User: How can an antibody hold a surface that mixes greasy side chains with charged and polar ones? The target is an RNA polymerase sigma-70 region 2 domain-containing protein from Eubacterium sp. An11, possibly just one domain of it, and the binder is an antibody Fv.

Target: MSLYMKGFITILQMGRKTMKDVQIIELFWQRDETALTEVENKYANYCFAIVWKILMNREDSEECVNNTWLAAWSTIPPKRPSILSNFLGRITRKFAISNLRKNTRTKGRICI

Starting binder: VH: QVQLQQSGPELVRPGASVKMSCKASGYTFTDFPMHWVKQRPGQALEWIGMINPDDGQTTLNQKFRGKATLNVDKSSNTAYMQLSSLTSEDSAVYYCARGVTVLKYWGQGTTLTVSS VL: DIQMTQSPASLSASVGETVTITCRASENIGNRLTWYQQKQGKSPQLLVYNADNLAEGVPSRFSGSGSGTQFSLKINSLQPEDFGGYFCQHYSSIPSTFGGGTKLEVK

The two are predicted to dock like this:
Amino acid sequence: MSLYMKGFITILQMGRKTMKDVQIIELFWQRDETALTEVENKYANYCFAIVWKILMNREDSEECVNNTWLAAWSTIPPKRPSILSNFLGRITRKFAISNLRKNTRTKGRICI
Amino acid sequence: QVQLQQSGPELVRPGASVKMSCKASGYTFTDFPMHWVKQRPGQALEWIGMINPDDGQTTLNQKFRGKATLNVDKSSNTAYMQLSSLTSEDSAVYYCARGVTVLKYWGQGTTLTVSS
Amino acid sequence: DIQMTQSPASLSASVGETVTITCRASENIGNRLTWYQQKQGKSPQLLVYNADNLAEGVPSRFSGSGSGTQFSLKINSLQPEDFGGYFCQHYSSIPSTFGGGTKLEVK
Repeated sequence: MSLYMKGFITILQMGRKTMKDVQIIELFWQRDETALTEVENKYANYCFAIVWKILMNREDSEECVNNTWLAAWSTIPPKRPSILSNFLGRITRKFAISNLRKNTRTKGRICI
Repeated sequence: QVQLQQSGPELVRPGASVKMSCKASGYTFTDFPMHWVKQRPGQALEWIGMINPDDGQTTLNQKFRGKATLNVDKSSNTAYMQLSSLTSEDSAVYYCARGVTVLKYWGQGTTLTVSS
Repeated sequence: DIQMTQSPASLSASVGETVTITCRASENIGNRLTWYQQKQGKSPQLLVYNADNLAEGVPSRFSGSGSGTQFSLKINSLQPEDFGGYFCQHYSSIPSTFGGGTKLEVK
């Protein structure tokens, strides 16, 4: 019912849980901010699991996941990932490692 | 690259039906919706509707309910539009276009002339 | 339905001039607006998407602006190939609707 009030994206998703990756990438290329909502809907749990295994801290992990969406927004375009989950996973892991080094440096040690 | 090839011009009588086609190439047909647009001289373009090729789900502009019927044939990568109960108001160029929301790729158009 | 009011309907200009075409939406559509060029006898071609993003391959003399209900397409230093039709489309809700179009003619 209320889905008819939200336009094309809502209609495309009727009866579906998530959007196809290729469609999400097209929204990024169109600079449609709905891309951020759709990528979060599809990949938030996946990215969180990656960073959680590294950081084991909820707030820091959520920050890394949120930064992953902003990084995707900044790099798609011109990137066009062939496997979106691998692309996002690499970005999220990069943020988690950076966060870990900051925390280790704060304790007087740098980990690689 | 992405190409949408539409069927040729049609000359039909009032009251008849017509079915026009849009053959897609250069991408995975089921990945993107197909839209249909009507263009009459001196009037704004009109969005007719869209179809999702992977499950055949359609969304029509209310103005075209009962007039337009959208279908796909996945095996031939072809979208179809049927227009029924034709009148002179249906004389127009009809386009297919591919896009999630923004219509980046357009067919060349099919001219329909409804004449007695 | 959201009404798109495009102006002017017709515009005469010379090569080298700068022109501006406007679209007004009857409701707030955010930035969900595209601009198309359509030359005589040809299918539409995408110029601008999301109100102000230039499509790939479109010359930088084209620019889009606006948000909410007021939008503009500006063409700096008109070239001979720029004469033809222009129209906007919103994609904020169902049905999507188009502006009435602008015919840009050589003076």

Model: It has to cover nonpolar groups while finding partners for any polar groups it buries. All structures and binding outcomes here are computed, and none has been checked by experiment. H: and L: mark the binder's heavy and light chains, each numbered sequentially, and unprefixed residues belong to the target. Each mutant is compared with the parent sequence, the best design so far. That is initially the starting binder, which has no reliable predicted position on the target.

User: What does changing L:serine 93 to threonine do?

Model: Predicted binding is essentially unchanged. This adds a methyl group in CDR-L3, but neither version docks convincingly, so there are no contacts to compare. The parent sequence stays.

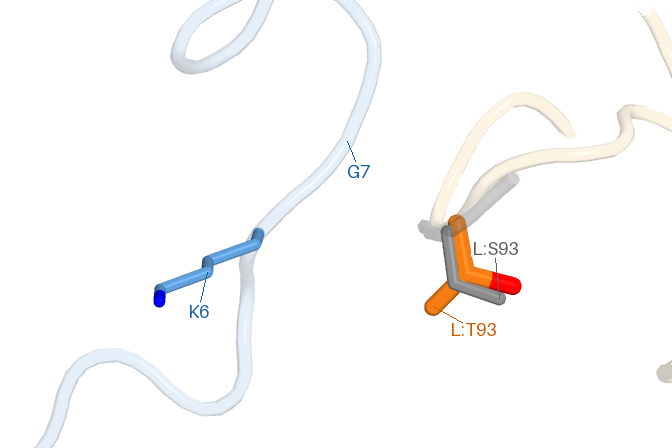
L:serine 93 to threonine is shown with target Lys6 and Gly7; in the close-ups, old side chains are gray, new ones orange and target residues blue. In every panel, a dashed line is a polar contact in that particular model; the text follows the consensus of the predictions, so the two can differ.

User: What about H:asparagine 52 to valine with L:isoleucine 94 to tyrosine?

Model: The pair is predicted to impair binding and is dropped. CDR-H2 loses an amide and CDR-L3 gains a ring, but the placement remains too uncertain to say why that matters.

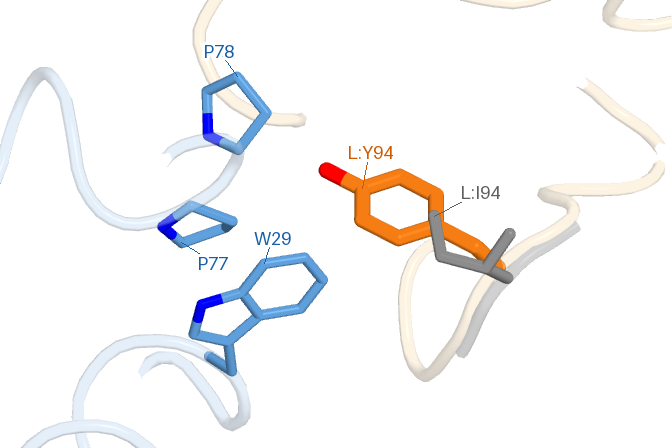
L:isoleucine 94 to tyrosine is shown with target Trp29, Pro77 and Pro78, the old binder laid onto the new pose.

User: And H:proline 33 to phenylalanine?

Model: This mutant comes out behind in the prediction and is set aside. A bulky aromatic group replaces a compact, rigid residue in CDR-H1, though without a dependable pose the cause is unclear.

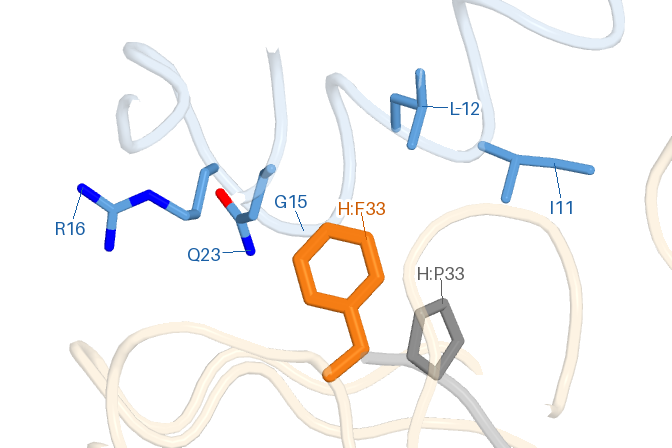
H:proline 33 to phenylalanine is shown with target Ile11, Leu12, Gly15, Arg16 and Gln23.

User: How does H:asparagine 52 to arginine fare?

Model: Predicted binding is improved, and a credible pose appears where there was none. H:Arg52 hydrogen-bonds to the backbone of Ile11, Leu12 and Met14, and lies against Leu12 and Arg16. Its long side chain ends in hydrogen-bond donors well suited to backbone carbonyls, which probably outweighs the nearby positive charge of Arg16. This becomes the parent sequence.

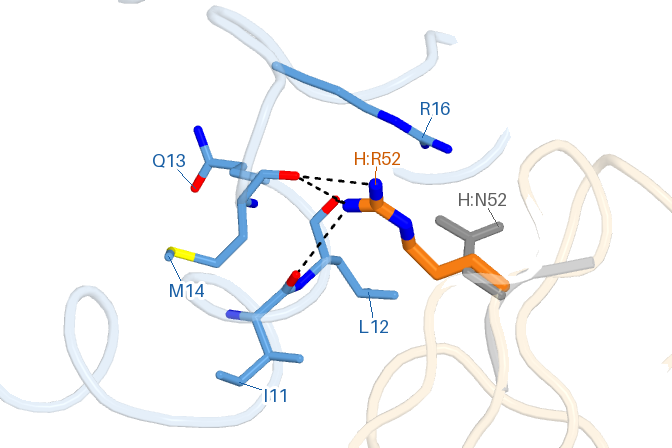
H:asparagine 52 to arginine is shown with target Ile11, Leu12, Gln13, Met14 and Arg16.

User: What happens with H:valine 100 to leucine and L:arginine 32 to tyrosine?

Model: Together they are predicted to be advantageous, and both are carried forward. In CDR-H3, leucine keeps valine's contacts with Leu12 and Gln23 and trades Glu26 for Leu27, a plausible hydrophobic gain. In CDR-L1, the arginine's salt bridge to target Asp32 gives way to a tyrosine that rests against Asp32 and hydrogen-bonds to it and Thr34.

Elsewhere, H:Asp31 gains a salt bridge to Lys20, while H:Arg52 loses its bond to Ile11, H:His35 leaves Phe8 and L:Ile94 leaves Gly7. Neither change can be credited alone.

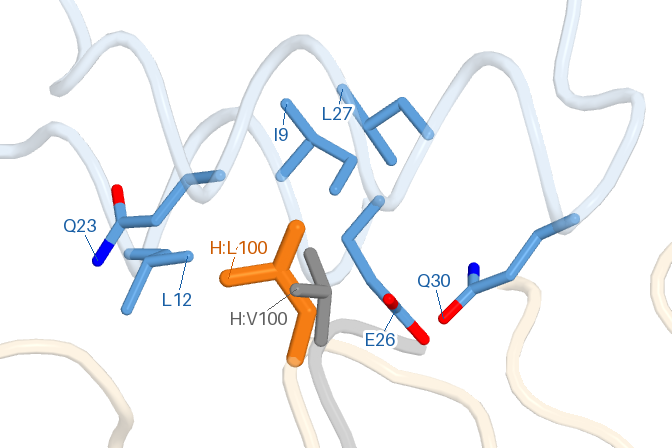
H:valine 100 to leucine is shown with target Leu12, Gln23, Glu26 and Leu27.

User: Does H:threonine 30 to valine matter?

Model: It is predicted to be tolerated, with no clear gain, so threonine stays. Either residue at this CDR-H1 position hydrogen-bonds to Lys20 through its own backbone, which likely makes the hydroxyl dispensable. Added contacts elsewhere with Gly7, Phe8 and Arg31 bring no evident benefit.

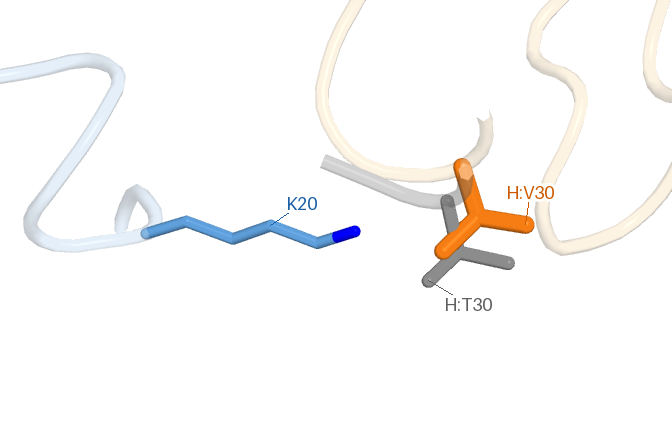
H:threonine 30 to valine is shown with target Lys20.

User: What about H:arginine 52 to tyrosine plus H:aspartate 54 to leucine?

Model: This is expected to hurt, so neither is kept. Tyrosine still lies against Leu12 and Arg16 and hydrogen-bonds to Gln23, but the backbone bonds to Leu12 and Met14 disappear. H:Leu54 finds no stable partner, whereas the aspartate pairs with Arg16 and Lys20. Either loss in CDR-H2 could be responsible.

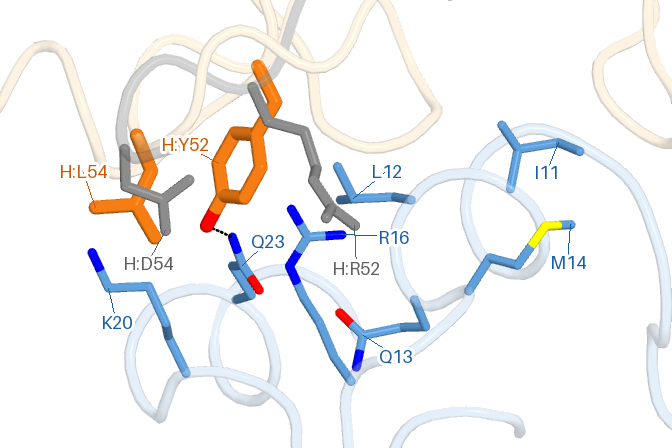
H:arginine 52 to tyrosine and H:aspartate 54 to leucine are shown with target Leu12, Met14, Arg16, Lys20 and Gln23.

User: And H:valine 102 to tryptophan with L:serine 92 to isoleucine?

Model: Predicted binding is sharply reduced, and the mutant is discarded. In the parent sequence, H:Val102 in CDR-H3 sits against Gln30, and L:Ser92 in CDR-L3 just grazes Gly7 and Phe8. Both replacements are larger, so crowding is possible, but the mutant has no trustworthy pose in which to check.

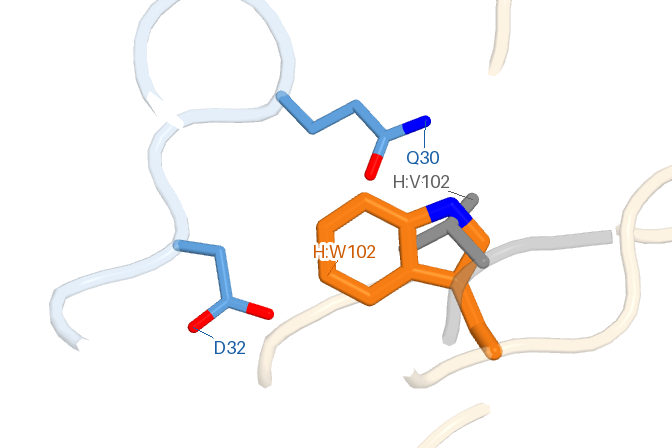
H:valine 102 to tryptophan is shown with target Gln30 and Asp32.

User: How do L:tyrosine 32 to phenylalanine and L:serine 93 to lysine perform together?

Model: They come out far behind in the prediction and are not adopted. The binder no longer docks reliably. Phenylalanine lacks the hydroxyl that can bond to Asp32 and Thr34, while lysine puts a positive charge where serine brushes Lys6, Gly7 and Phe8. Lost hydrogen bonds and repulsion from Lys6 are both plausible causes.

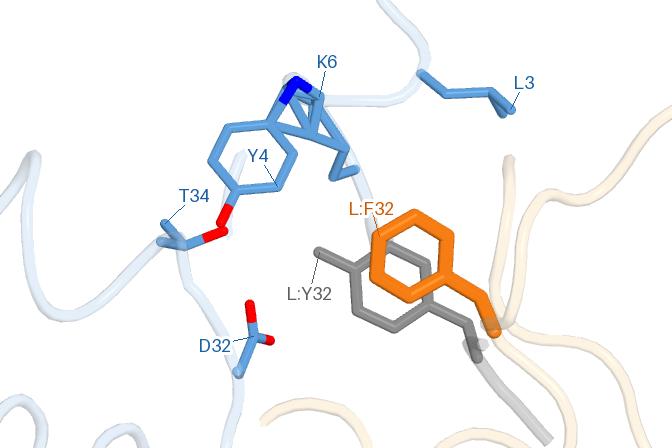
L:tyrosine 32 to phenylalanine is shown with target Leu3, Tyr4, Lys6, Asp32 and Thr34.

User: What does H:threonine 59 to histidine do?

Model: Predicted binding is about the same, so the parent sequence stands. The ring keeps this CDR-H2 position's contact with Ile11 and also reaches Met14. Contacts with Phe8 and Gly7 return elsewhere, but H:Leu100 leaves Leu12 and L:Tyr32 leaves Asp32, so gains and losses may cancel.

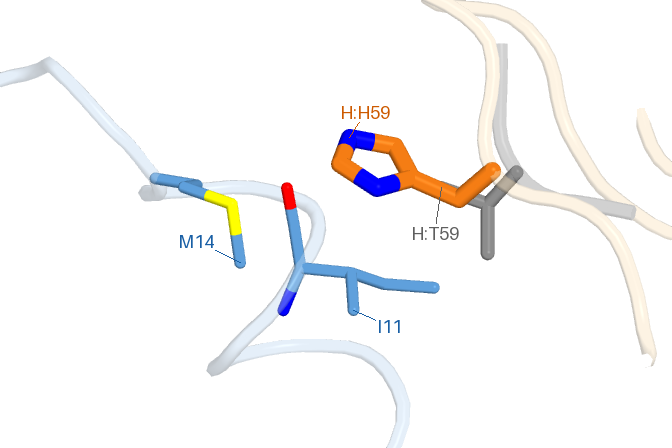
H:threonine 59 to histidine is shown with target Ile11 and Met14.

User: What if the only change is H:arginine 52 to asparagine?

Model: Restoring the original residue is predicted to impair binding, so arginine stays. Asparagine touches Leu12 but makes no backbone bonds to it or Met14, and H:Asp55 loses its salt bridge to Arg16. This isolates the arginine's contribution and suggests that reach matters as well as polarity.

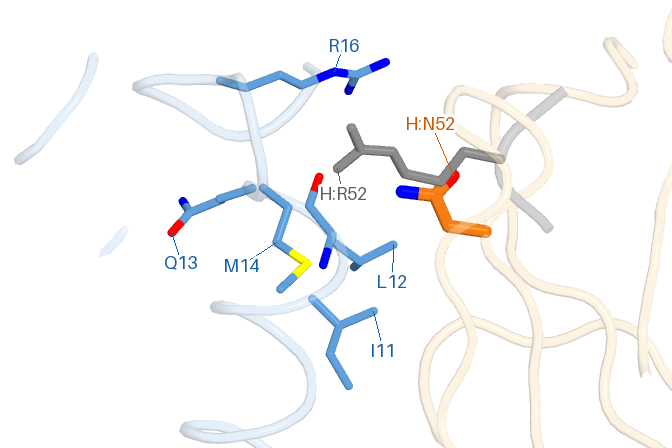
H:arginine 52 to asparagine is shown with target Ile11, Leu12, Gln13, Met14 and Arg16.

User: What about H:arginine 52 to phenylalanine with H:aspartate 55 to glutamate?

Model: The combination is predicted to be severely damaging and is dropped. Phenylalanine contacts Leu12 but cannot donate the backbone hydrogen bonds. The longer glutamate pairs with Lys17 instead of Arg16, so CDR-H2 keeps a salt bridge there but with a different partner. How the penalty divides between them is unknown.

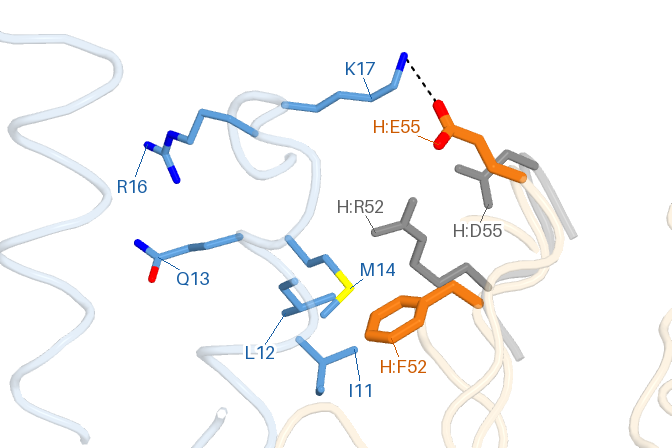
H:arginine 52 to phenylalanine and H:aspartate 55 to glutamate are shown with target Leu12, Met14, Arg16 and Lys17.

User: And H:arginine 52 to leucine with H:threonine 59 to tyrosine?

Model: These are expected to hurt badly, and neither is retained. The model cannot place the mutant with confidence. Leucine has no side-chain donors for the Leu12 and Met14 backbone, and tyrosine adds bulk where threonine meets Ile11. Histidine is tolerated there, but that does not clear the larger ring.

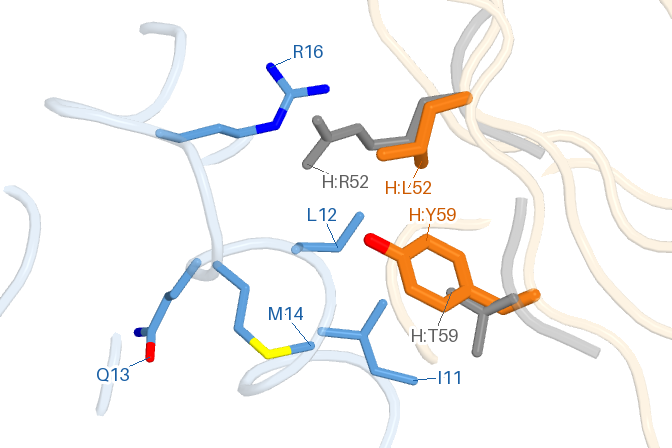
H:arginine 52 to leucine and H:threonine 59 to tyrosine are shown with target Ile11, Leu12, Met14 and Arg16.

User: How does H:phenylalanine 32 to histidine fare alongside L:serine 96 to lysine?

Model: Predicted binding is greatly reduced, leaving the parent sequence in place. H:Phe32 in CDR-H1 lies against Val22 and Glu26, and L:Ser96 in CDR-L3 against Phe8. A more polar ring and a long charged side chain may suit that packing poorly, though no reliable pose remains to tell.

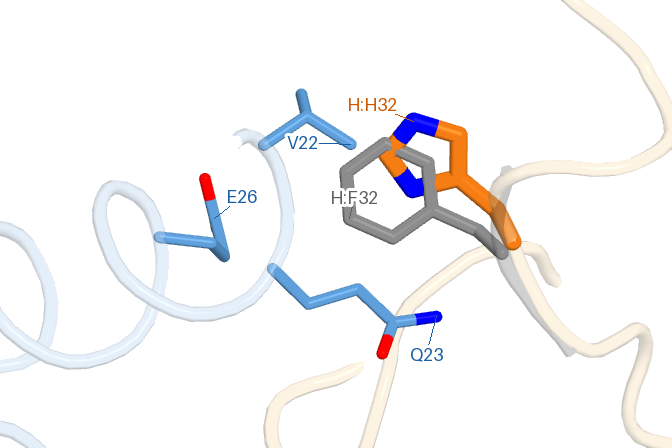
H:phenylalanine 32 to histidine is shown with target Val22, Gln23 and Glu26, the mutant laid onto the parent sequence's pose.

User: What follows from H:arginine 52 to glycine and L:asparagine 50 to tyrosine?

Model: The mutant falls far behind in the prediction and is rejected. Its placement becomes uncertain. Glycine removes the side chain that bonds to Leu12 and Met14, while tyrosine replaces a small CDR-L2 amide bonded to the backbone of Arg31. Disturbing backbone recognition in both chains could explain the drop.

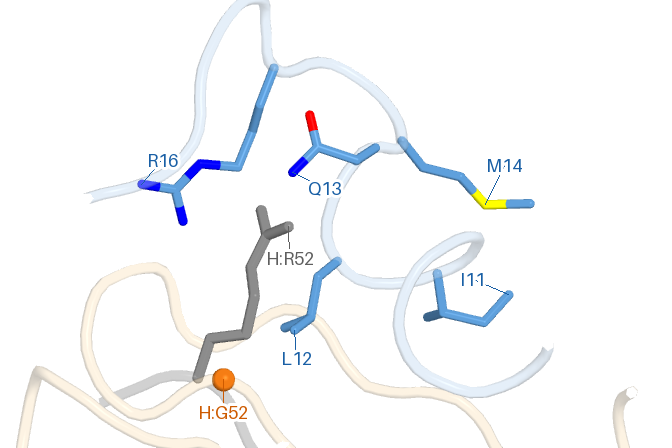
H:arginine 52 to glycine is shown with target Ile11, Leu12, Gln13, Met14 and Arg16.

User: What about L:tyrosine 49 to phenylalanine with L:isoleucine 94 to valine?

Model: The pair is predicted to improve binding and enters the parent sequence. At framework position L:49, the ring stays against Gln30 but loses its hydrogen bond to the Trp29 backbone. The smaller L:Val94 keeps isoleucine's contacts with Phe8 and Ile11. Meanwhile H:His35 returns to Phe8, and L:Asn50 replaces L:Asn53 against Arg31. Trimming may let the surfaces settle together, but the contacts do not clearly explain the gain or assign it to either change.

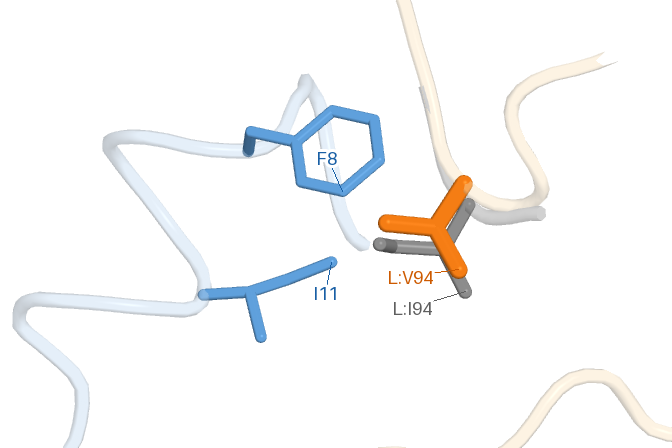
L:isoleucine 94 to valine is shown with target Phe8 and Ile11.

User: And H:arginine 52 to glutamine with L:serine 96 to tyrosine?

Model: Predicted binding is reduced, so both are left out. Glutamine only skims Leu12 and Gln23, without arginine's backbone bonds. Despite its size, tyrosine makes less contact with Phe8 than serine does. H:His35 and H:Trp47 also lose Phe8, and H:Pro33 loses Leu12, suggesting that the hydrophobic center loosens.

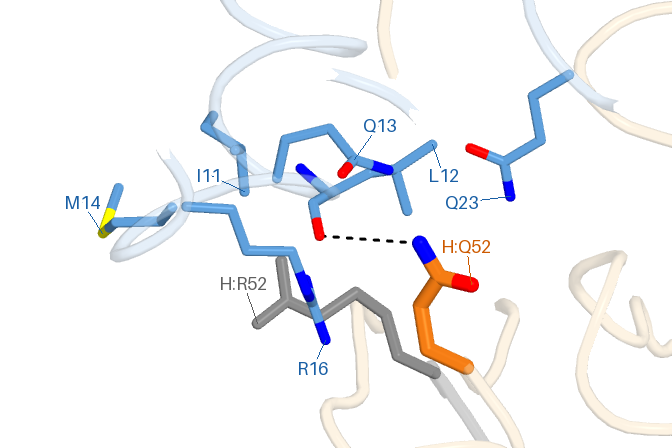
H:arginine 52 to glutamine is shown with target Leu12, Met14, Arg16 and Gln23.

User: Which design is best overall?

Model: The one carrying H:Arg52, H:Leu100, L:Tyr32, L:Phe49 and L:Val94. It comes out far ahead of the start in the prediction, with a confidently modelled interface.

Final binder: VH: QVQLQQSGPELVRPGASVKMSCKASGYTFTDFPMHWVKQRPGQALEWIGMIRPDDGQTTLNQKFRGKATLNVDKSSNTAYMQLSSLTSEDSAVYYCARGLTVLKYWGQGTTLTVSS VL: DIQMTQSPASLSASVGETVTITCRASENIGNYLTWYQQKQGKSPQLLVFNADNLAEGVPSRFSGSGSGTQFSLKINSLQPEDFGGYFCQHYSSVPSTFGGGTKLEVK

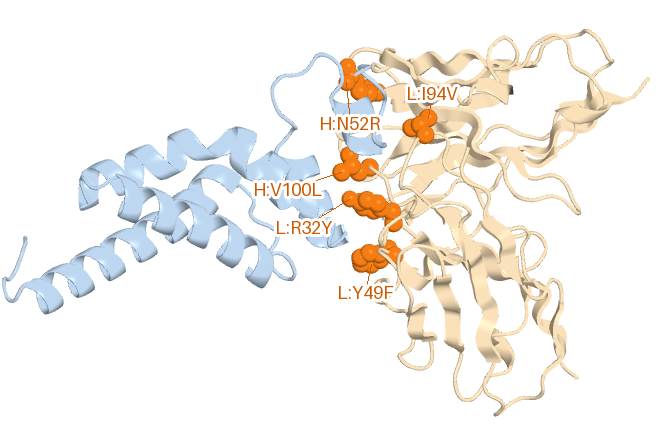
The whole final complex shows the target in pale blue and the binder in pale orange, with side chains that differ from the start as orange spheres.

User: So what does this target want from a binder?

Model: The predictions favor a close-fitting cover for Phe8, Ile9, Ile11 and Leu12. Phe8 is surrounded by H:His35, H:Trp47, H:Met50, H:Thr101, L:Tyr91, L:Val94 and L:Ser96, while H:Pro33 meets Leu12 and aliphatic H:Leu100 spans Ile9, Leu12 and Leu27. Aromatic H:Phe32 rests on Val22, and L:Phe49 and H:Val102 on Gln30.

The best-supported preference is arginine at H:52, bonding to the backbone of Leu12 and Met14. Around it, the favored design has acidic H:Asp31, H:Asp54 and H:Asp55 facing basic Arg16 and Lys20, with L:Tyr32 and L:Asn50 hydrogen-bonding to Asp32 and the Arg31 backbone. Positions H:30 and H:59 allow some variation.

Above all, the predictions argue against replacing H:Arg52. They also disfavor stripping away those polar partners, or adding bulk or positive charge to CDR-L3 near Phe8, although these warnings rest on paired changes.